Side-chain substitutions in a minibinder against a PPC domain-containing protein

The target was a PPC domain-containing protein, possibly represented here by a single domain. Its binding site spanned helix, strand and loop, mixing nonpolar patches with charged and polar side chains.

Target sequence: MRTYTTNQYGRTVIIHLGKGEKLLESLTEEIKRLHLKNGILLSAIGSLRKASLHVITSTDDWPVNQFITVEKPIELGAAQGLIINGEPHFHLVISEENSLYAGHMEPGCEVQYLAEFAILELLDVDLTRKTDTFGISYIDTL

The binder had 68 residues and met this site with two helices.

Starting sequence: GLEEALIELEDAAEQFADEIAAYLDVDKAAGGNLTEGEKAYFSYYLKFKFDNFVRALENYLEEYRKAQ

This is the structural model for those sequences.
């Protein structure tokens, strides 16, 4: 177990994405523009016309990912995650008419009507991500 | 400052190298036949890590120039 603490917070950032804008790609560019290093995704909701995510399909030491694409009318019911050293790592929960999906948000999610995000900036913490020998990304000090 | 810029450069270089290694491992396992999801994933993250490395290098070189 590793623990990192801060009691210093910066900006609360509210982001609106319009029709045809991409989720991860647009958020990543905005995080870069704002010089936001570390943060928490507080809220995410919207409607999508395409979603891309991955799930794990193995419990072996080497993870195996399955990538899933949904091209349908979609509700973005939730997303959560962290921004570490400018890199977002978000999981989403989406639904379409017949099914519900949850997994790691990938590039290629596209807005149908709108999507809205709230991000809280974390200050006085120097974090990065490192990769272990099994290719698993974990949080460490910068 | 120059010391902080070096720490950031070393981190960005390590992250880019790790992404390349992950890509090569997956490509080898797939025999060069990546899924569409894998292609999209590595296209995005290789570019993201590369851009971060370039930015960190440019910042380090600027700090080095100031310290001369």
């Amino acid at each position: 177990m590793r623990t990192y603490t801060t009691n210093q917070y910066g900006r609360t950032v509210i982001i609106h994405l319009g029709k045809g804008e991409k989720l991860l790609e647009s958020l990543t560019e905005e995080i870069k523009r704002l010089h936001l290093k570390n943060g928490i995704l507080l809220s995410a909701i919207g409607s999508l016309r395409k979603a891309s995510l991955h799930v794990i399909t193995s419990t072996d030491d080497w993870p195996v990912n399955q990538f899933i694409t949904v091209e349908k009318p979609i509700e973005l019911g939730a997303a959560q995650g962290l921004i570490i050293n400018g890199e977002p790592h978000f999981h989403l929960v989406i639904s379409e008419e017949n099914s519900l999906y949850a997994g790691h948000m990938e590039p290629g999610c596209e807005v149908q009507y709108l999507a809205e995000f709230a991000i809280l900036e974390l200050l006085d913490v120097d974090l990065t991500r490192k990769t272990d020998t099994f290719g698993i990304s974990y949080i460490d000090t910068l | 400052g120059l010391e902080e810029a070096l720490i950031e450069l070393e981190d960005a270089a390590e992250q880019f190298a790790d992404e390349i290694a992950a890509y090569l491992d997956v490509d080898k396992a797939a025999g060069g036949n990546l899924t569409e999801g894998e292609k999209a994933y590595f296209s995005y993250y290789l570019k993201f890590k590369f851009d971060n490395f370039v930015r960190a290098l440019e910042n380090y070189l600027e700090e080095y120039r100031k310290a001369q």

All structures and binding effects described here came from computation, and none was measured. Each design was made from the template, the best sequence up to that point, and compared with it.

The first design carried Y44F in the binder's second helix, where Tyr44 lay against target Leu24, Glu25 and Pro107 and hydrogen-bonded to Thr28. With Y44F in place, the binder was predicted to bind better, and it became the template. Phe44 packed against all four residues without the hydrogen bond, suggesting that this partly nonpolar patch suited the ring better without its hydroxyl.

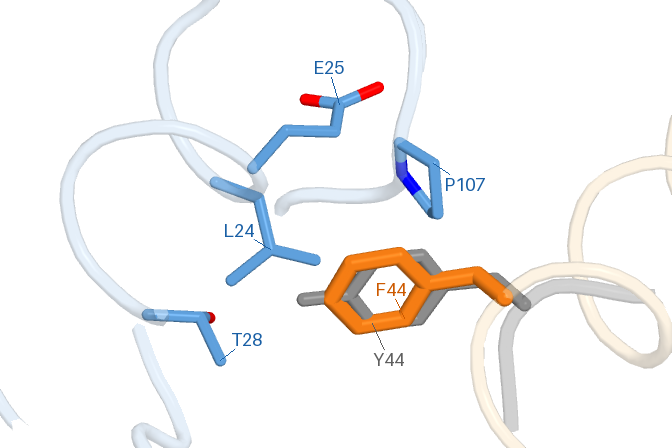
Y44F with target Leu24, Glu25, Thr28 and Pro107, showing the old side chain in gray, the new in orange and target residues in blue. Each close-up shows one of several predicted models, with close polar atoms joined by dashes; only those that persist from model to model count as bonds in the text.

Q15K replaced a first-helix glutamine that hydrogen-bonded to target Thr128. The substitution was computed to leave complex formation about the same and was not kept. Lys15 also bonded to Thr128, so either side chain apparently served. An added contact between binder Glu8 and target Leu142 brought no evident benefit.

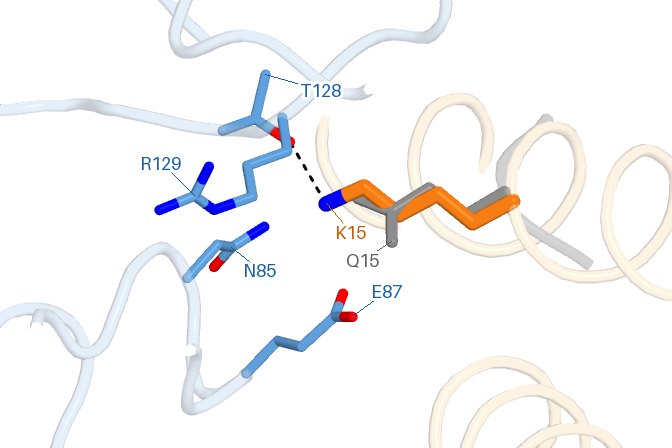
Q15K with target Asn85, Glu87, Thr128 and Arg129.

A40L/F48K changed two second-helix residues: Ala40 grazed target Pro107, and Phe48 rested on target Thr28 and Glu87. So altered, the binder was expected to bind far less strongly, and the template stood. Leu40 packed against Pro107, while Lys48 kept both neighbors and formed a salt bridge with Glu87. Binder Gln15 also bonded to the backbone of target Arg129, and binder Tyr45 reached Pro107. These gains did not explain the result. Partly burying a charge or crowding position 40 may have been costly, but neither was tested alone.

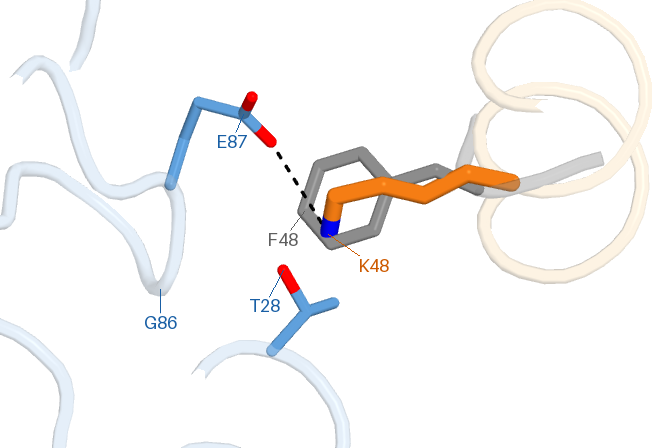
F48K with target Thr28, Gly86 and Glu87.

D25R reversed the charge of a first-helix aspartate that had no lasting contact with the target. With arginine there, predicted binding improved, and the substitution was carried forward. Arg25 lay against target Trp62, and binder Asp18 packed against target Thr131. The longer side chain probably extended the interface, since arginine's flat, positive end pairs well with aromatic rings.

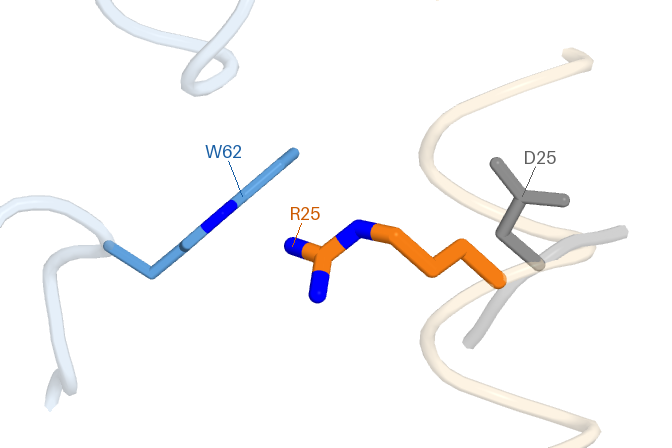
D25R with target Trp62.

Y45K replaced a second-helix tyrosine that only brushed target Leu24, Glu87, Pro88, His104 and Glu106. It left modelled complex formation essentially unaffected, and Tyr45 stayed. Lys45 formed a salt bridge with Glu87, while binder Tyr41 lost its packing against Glu106. The gain and loss may have offset each other.

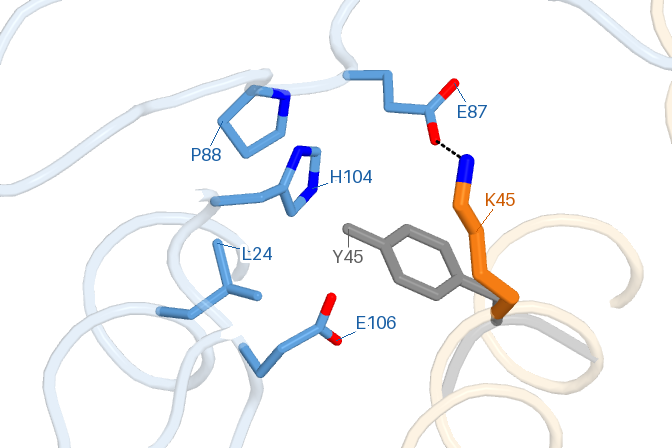
Y45K with target Leu24, Glu87, Pro88, His104 and Glu106.

Y41H/R55D altered two well-separated points on the second helix. Tyr41 had packed against target Phe67 and Glu106, and Arg55 had held its positive charge near target Lys32. This design was predicted to bind more strongly and became the template. His41 preserved the packing and added a hydrogen bond to Glu106, Asp55 formed a salt bridge with Lys32, and binder Tyr45 settled against target Leu24. Both the new hydrogen bond and the switch from repulsion to attraction could have helped, though their shares were not separated.

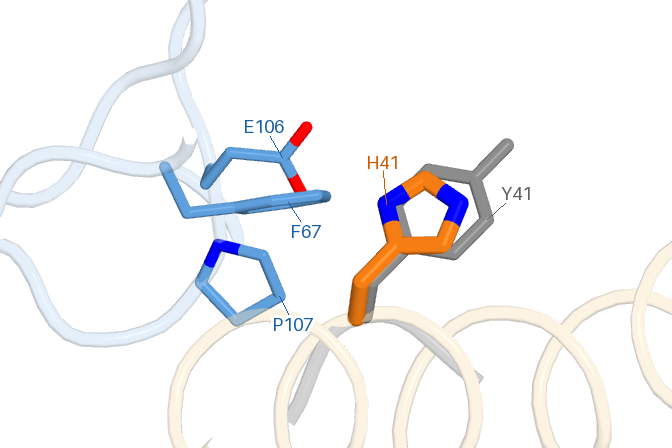
Y41H with target Phe67, Glu106 and Pro107.

H41F then exchanged the histidine that touched target Phe67 and bonded to Glu106. With phenylalanine in place, computed binding was worse, so His41 remained. Phe41 touched both residues but could not make the hydrogen bond, and binder Tyr45 lost its packing against target Leu24. A ring with a polar group seemed to suit this position better than a plain one.

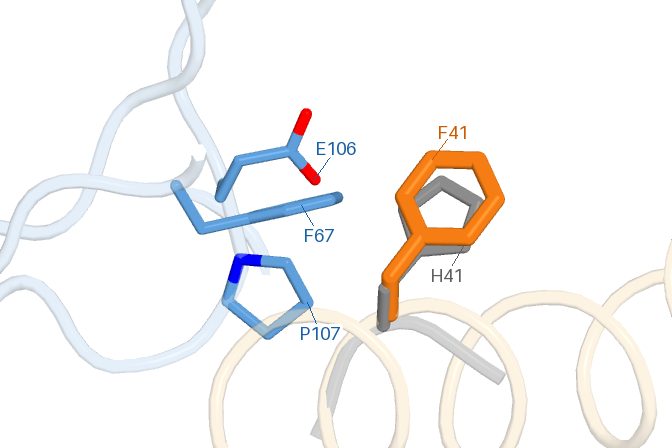
H41F with target Phe67, Glu106 and Pro107.

D18L/A40V involved both helices. Asp18, on the first, packed against and hydrogen-bonded to target Thr131, while Ala40 skimmed target Pro107. The pair was predicted to disfavor complex formation and was dropped. Leu18 scarcely reached Thr131, whereas Val40 made fuller contact with Pro107. The lost hydrogen bond was a plausible cause, but so was valine, whose branched side chain fits helices poorly.

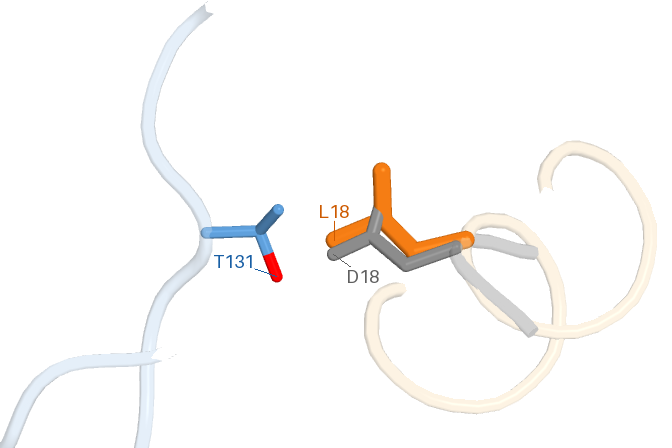
D18L with target Thr131.

K49H replaced the second-helix lysine that formed a salt bridge with target Glu87. The resulting binder was expected to bind about as strongly, and the template was unchanged. His49 made only faint contact with Glu87, which suggested that the bridge contributed little, as is common for ion pairs exposed to water.

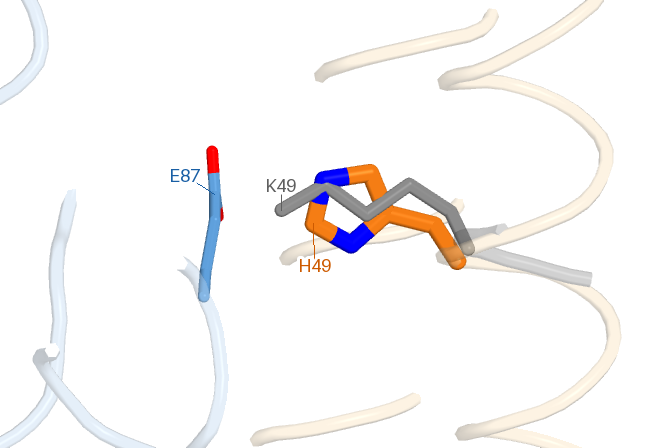
K49H with target Glu87.

D11N neutralized a first-helix aspartate that hydrogen-bonded to target Asn85 and Thr128 and packed against Thr128 and Leu142. With D11N in place, predicted binding was similar, and Asp11 was retained. Asn11 lost only the Asn85 bond, while binder Gln15 gained one to the backbone of target Arg129. The similar shape probably preserved most of the fit.

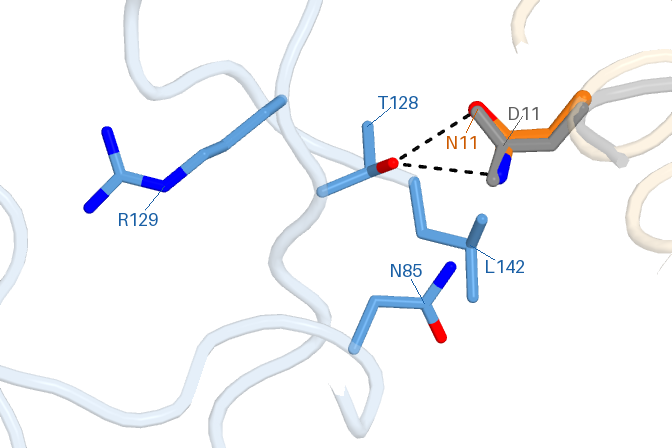
D11N with target Asn85, Thr128, Arg129 and Leu142.

D51K reversed a second-helix charge in marginal contact with target Lys32. It had little computed effect on complex formation and was not adopted. Lys51 sat near the like charge of Lys32, but two flexible side chains at the edge of an interface may have been well screened by water.

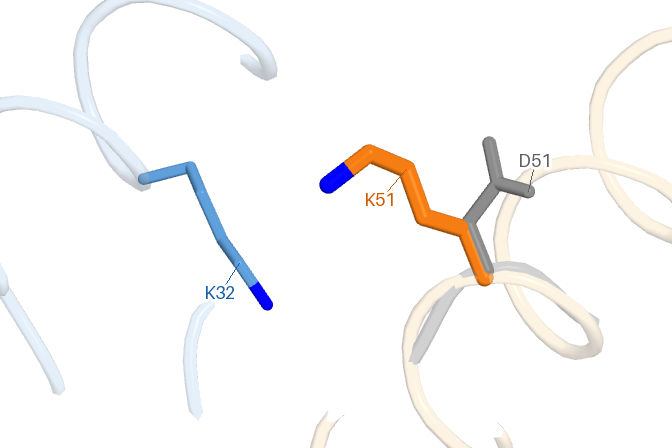
D51K with target Lys32.

H41K/F48N removed two rings from the second helix. His41 had engaged target Phe67 and Glu106, and Phe48 had covered target Thr28 and Glu87. The binder was predicted to bind less strongly, and both rings stayed in the template. Lys41 kept the packing without the hydrogen bond, Asn48 only grazed target Thr28 and Lys32, and binder Asn52 gained a hydrogen bond to Lys32. The loss at either substituted position could have been responsible.

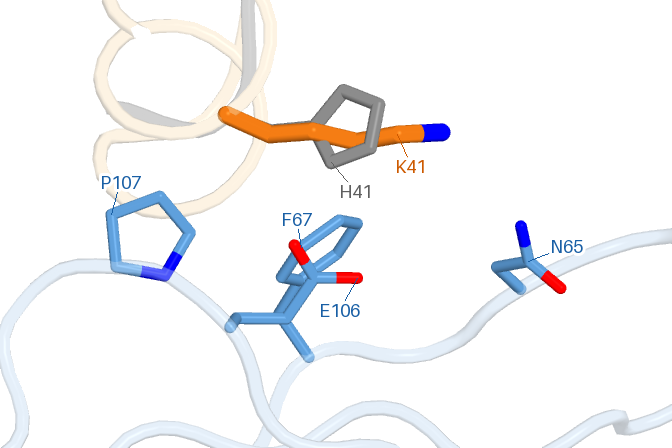
H41K with target Asn65, Phe67, Glu106 and Pro107.

Y45F took the hydroxyl from Tyr45, which in this template rested on target Leu24. With Y45F in place, modelled binding was much the same, and the tyrosine was kept. Phe45 packed against target Leu24 and Glu87, so the hydroxyl appeared dispensable and the added contact of little value.

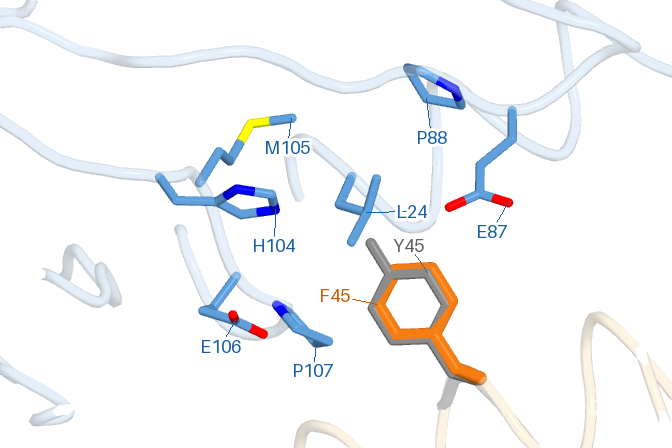
Y45F with target Leu24, Glu87, Pro88 and His104 through Pro107.

I7V shortened a first-helix side chain that leaned on target Leu142. Complex formation was predicted to be largely unaffected, and Ile7 stayed. Val7 maintained the contact, for which the smaller nonpolar group was apparently enough.

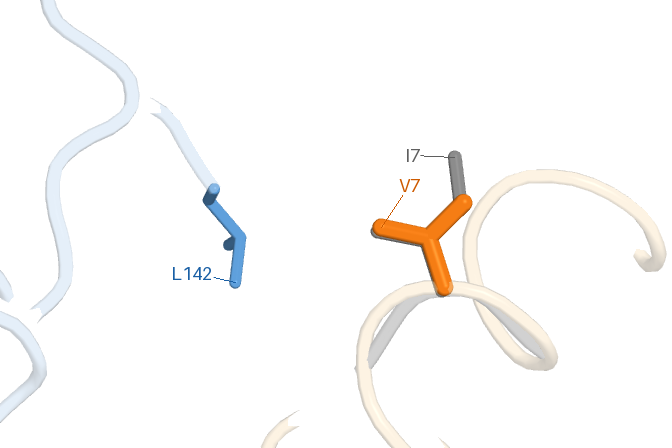
I7V with target Leu142.

F44T put a small polar residue in place of the ring spanning target Leu24, Glu25, Thr28 and Pro107. This binder was expected to bind less strongly and was set aside. Thr44 reached only Pro107, and binder Phe48 lost its packing against target Glu87. Threonine was probably too small to cover the patch, and the ring may also have helped position Phe48, one helical turn away.

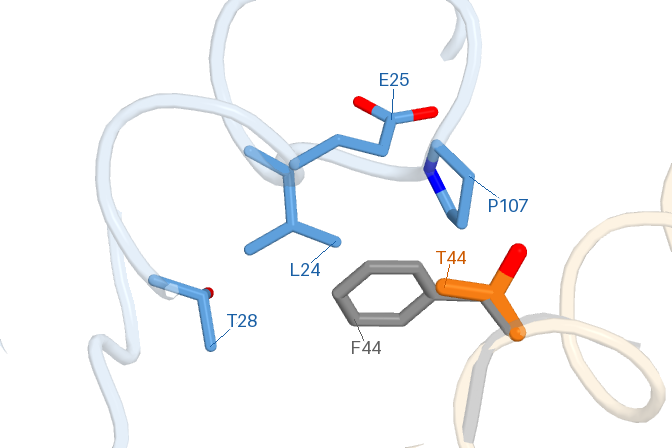
F44T with target Leu24, Glu25, Thr28 and Pro107.

D51N removed the charge from Asp51, which lightly touched target Lys32. With asparagine there, computed binding hardly changed, and the template stood. Asn51 had no persistent target contact. Since negative, positive and neutral residues fared alike, this position seemed peripheral.

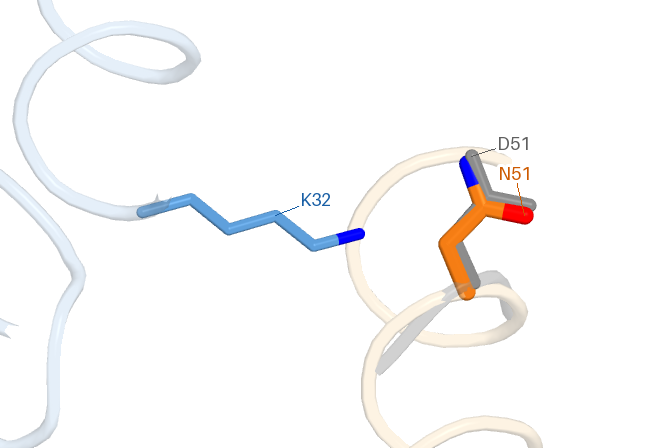
D51N with target Lys32.

A40G removed the methyl group of Ala40, a residue just within reach of target Pro107. It left predicted complex formation about the same and was not carried forward. Gly40 still grazed Pro107, implying that the methyl group added little.

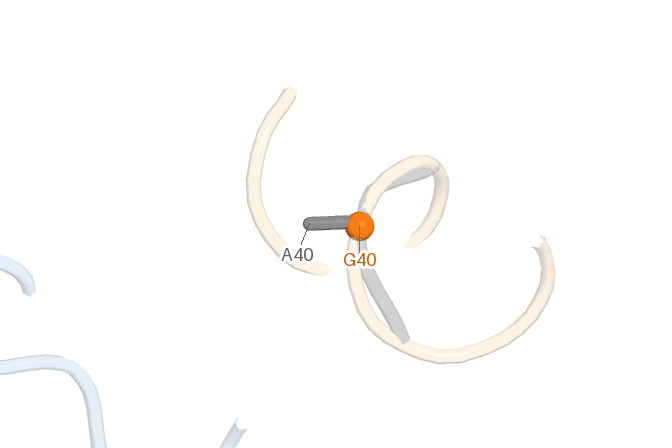
A40G, with no target residue near enough to be drawn.

The best design overall carried D25R/Y41H/F44 as its altered contact residues together with Asp55, making it the D25R/Y41H/Y44F/R55D variant. It was predicted to bind far better than the starting sequence, and its interface was modelled with confidence.

Final sequence: GLEEALIELEDAAEQFADEIAAYLRVDKAAGGNLTEGEKAHFSFYLKFKFDNFVDALENYLEEYRKAQ

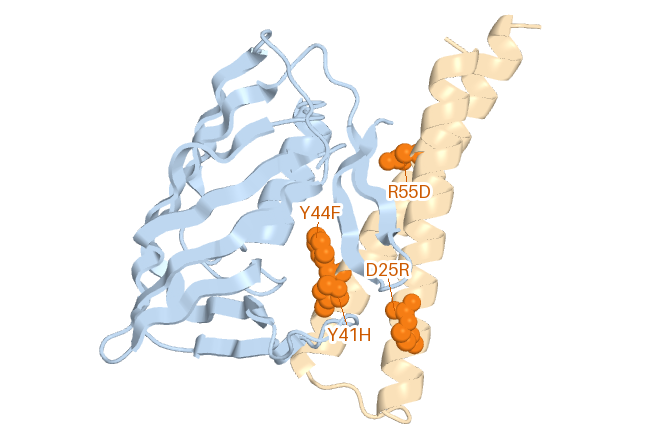
The final complex, with the target in pale blue, the binder in pale orange and the side chains that differ from the start as orange spheres.

On the binder's second helix, the predictions favored phenylalanine at position 44 over tyrosine or threonine, covering target Leu24, Glu25, Thr28 and Pro107. They favored histidine at 41, which both packed against target Phe67 and hydrogen-bonded to Glu106. A ring at 48 over target Thr28 and Glu87 and an acid at 55 facing target Lys32 also belonged to the better designs, though only paired substitutions tested them. On the first helix, the predictions favored arginine at 25 against target Trp62 and, less certainly, a hydrogen-bonding residue at 18 for target Thr131.

Binder positions 7, 11 and 15 accepted replacements that preserved their contacts with target Leu142 and Thr128, and positions 45, 49 and 51 tolerated every substitution tried. The predictions argued against a small residue at 44 or a side chain at 41 that lost the hydrogen bond, and more tentatively against polar residues at 48 or added bulk at 40. Overall, they favored aromatic packing supported by well-placed polar partners, and an extra salt bridge did not by itself ensure a gain.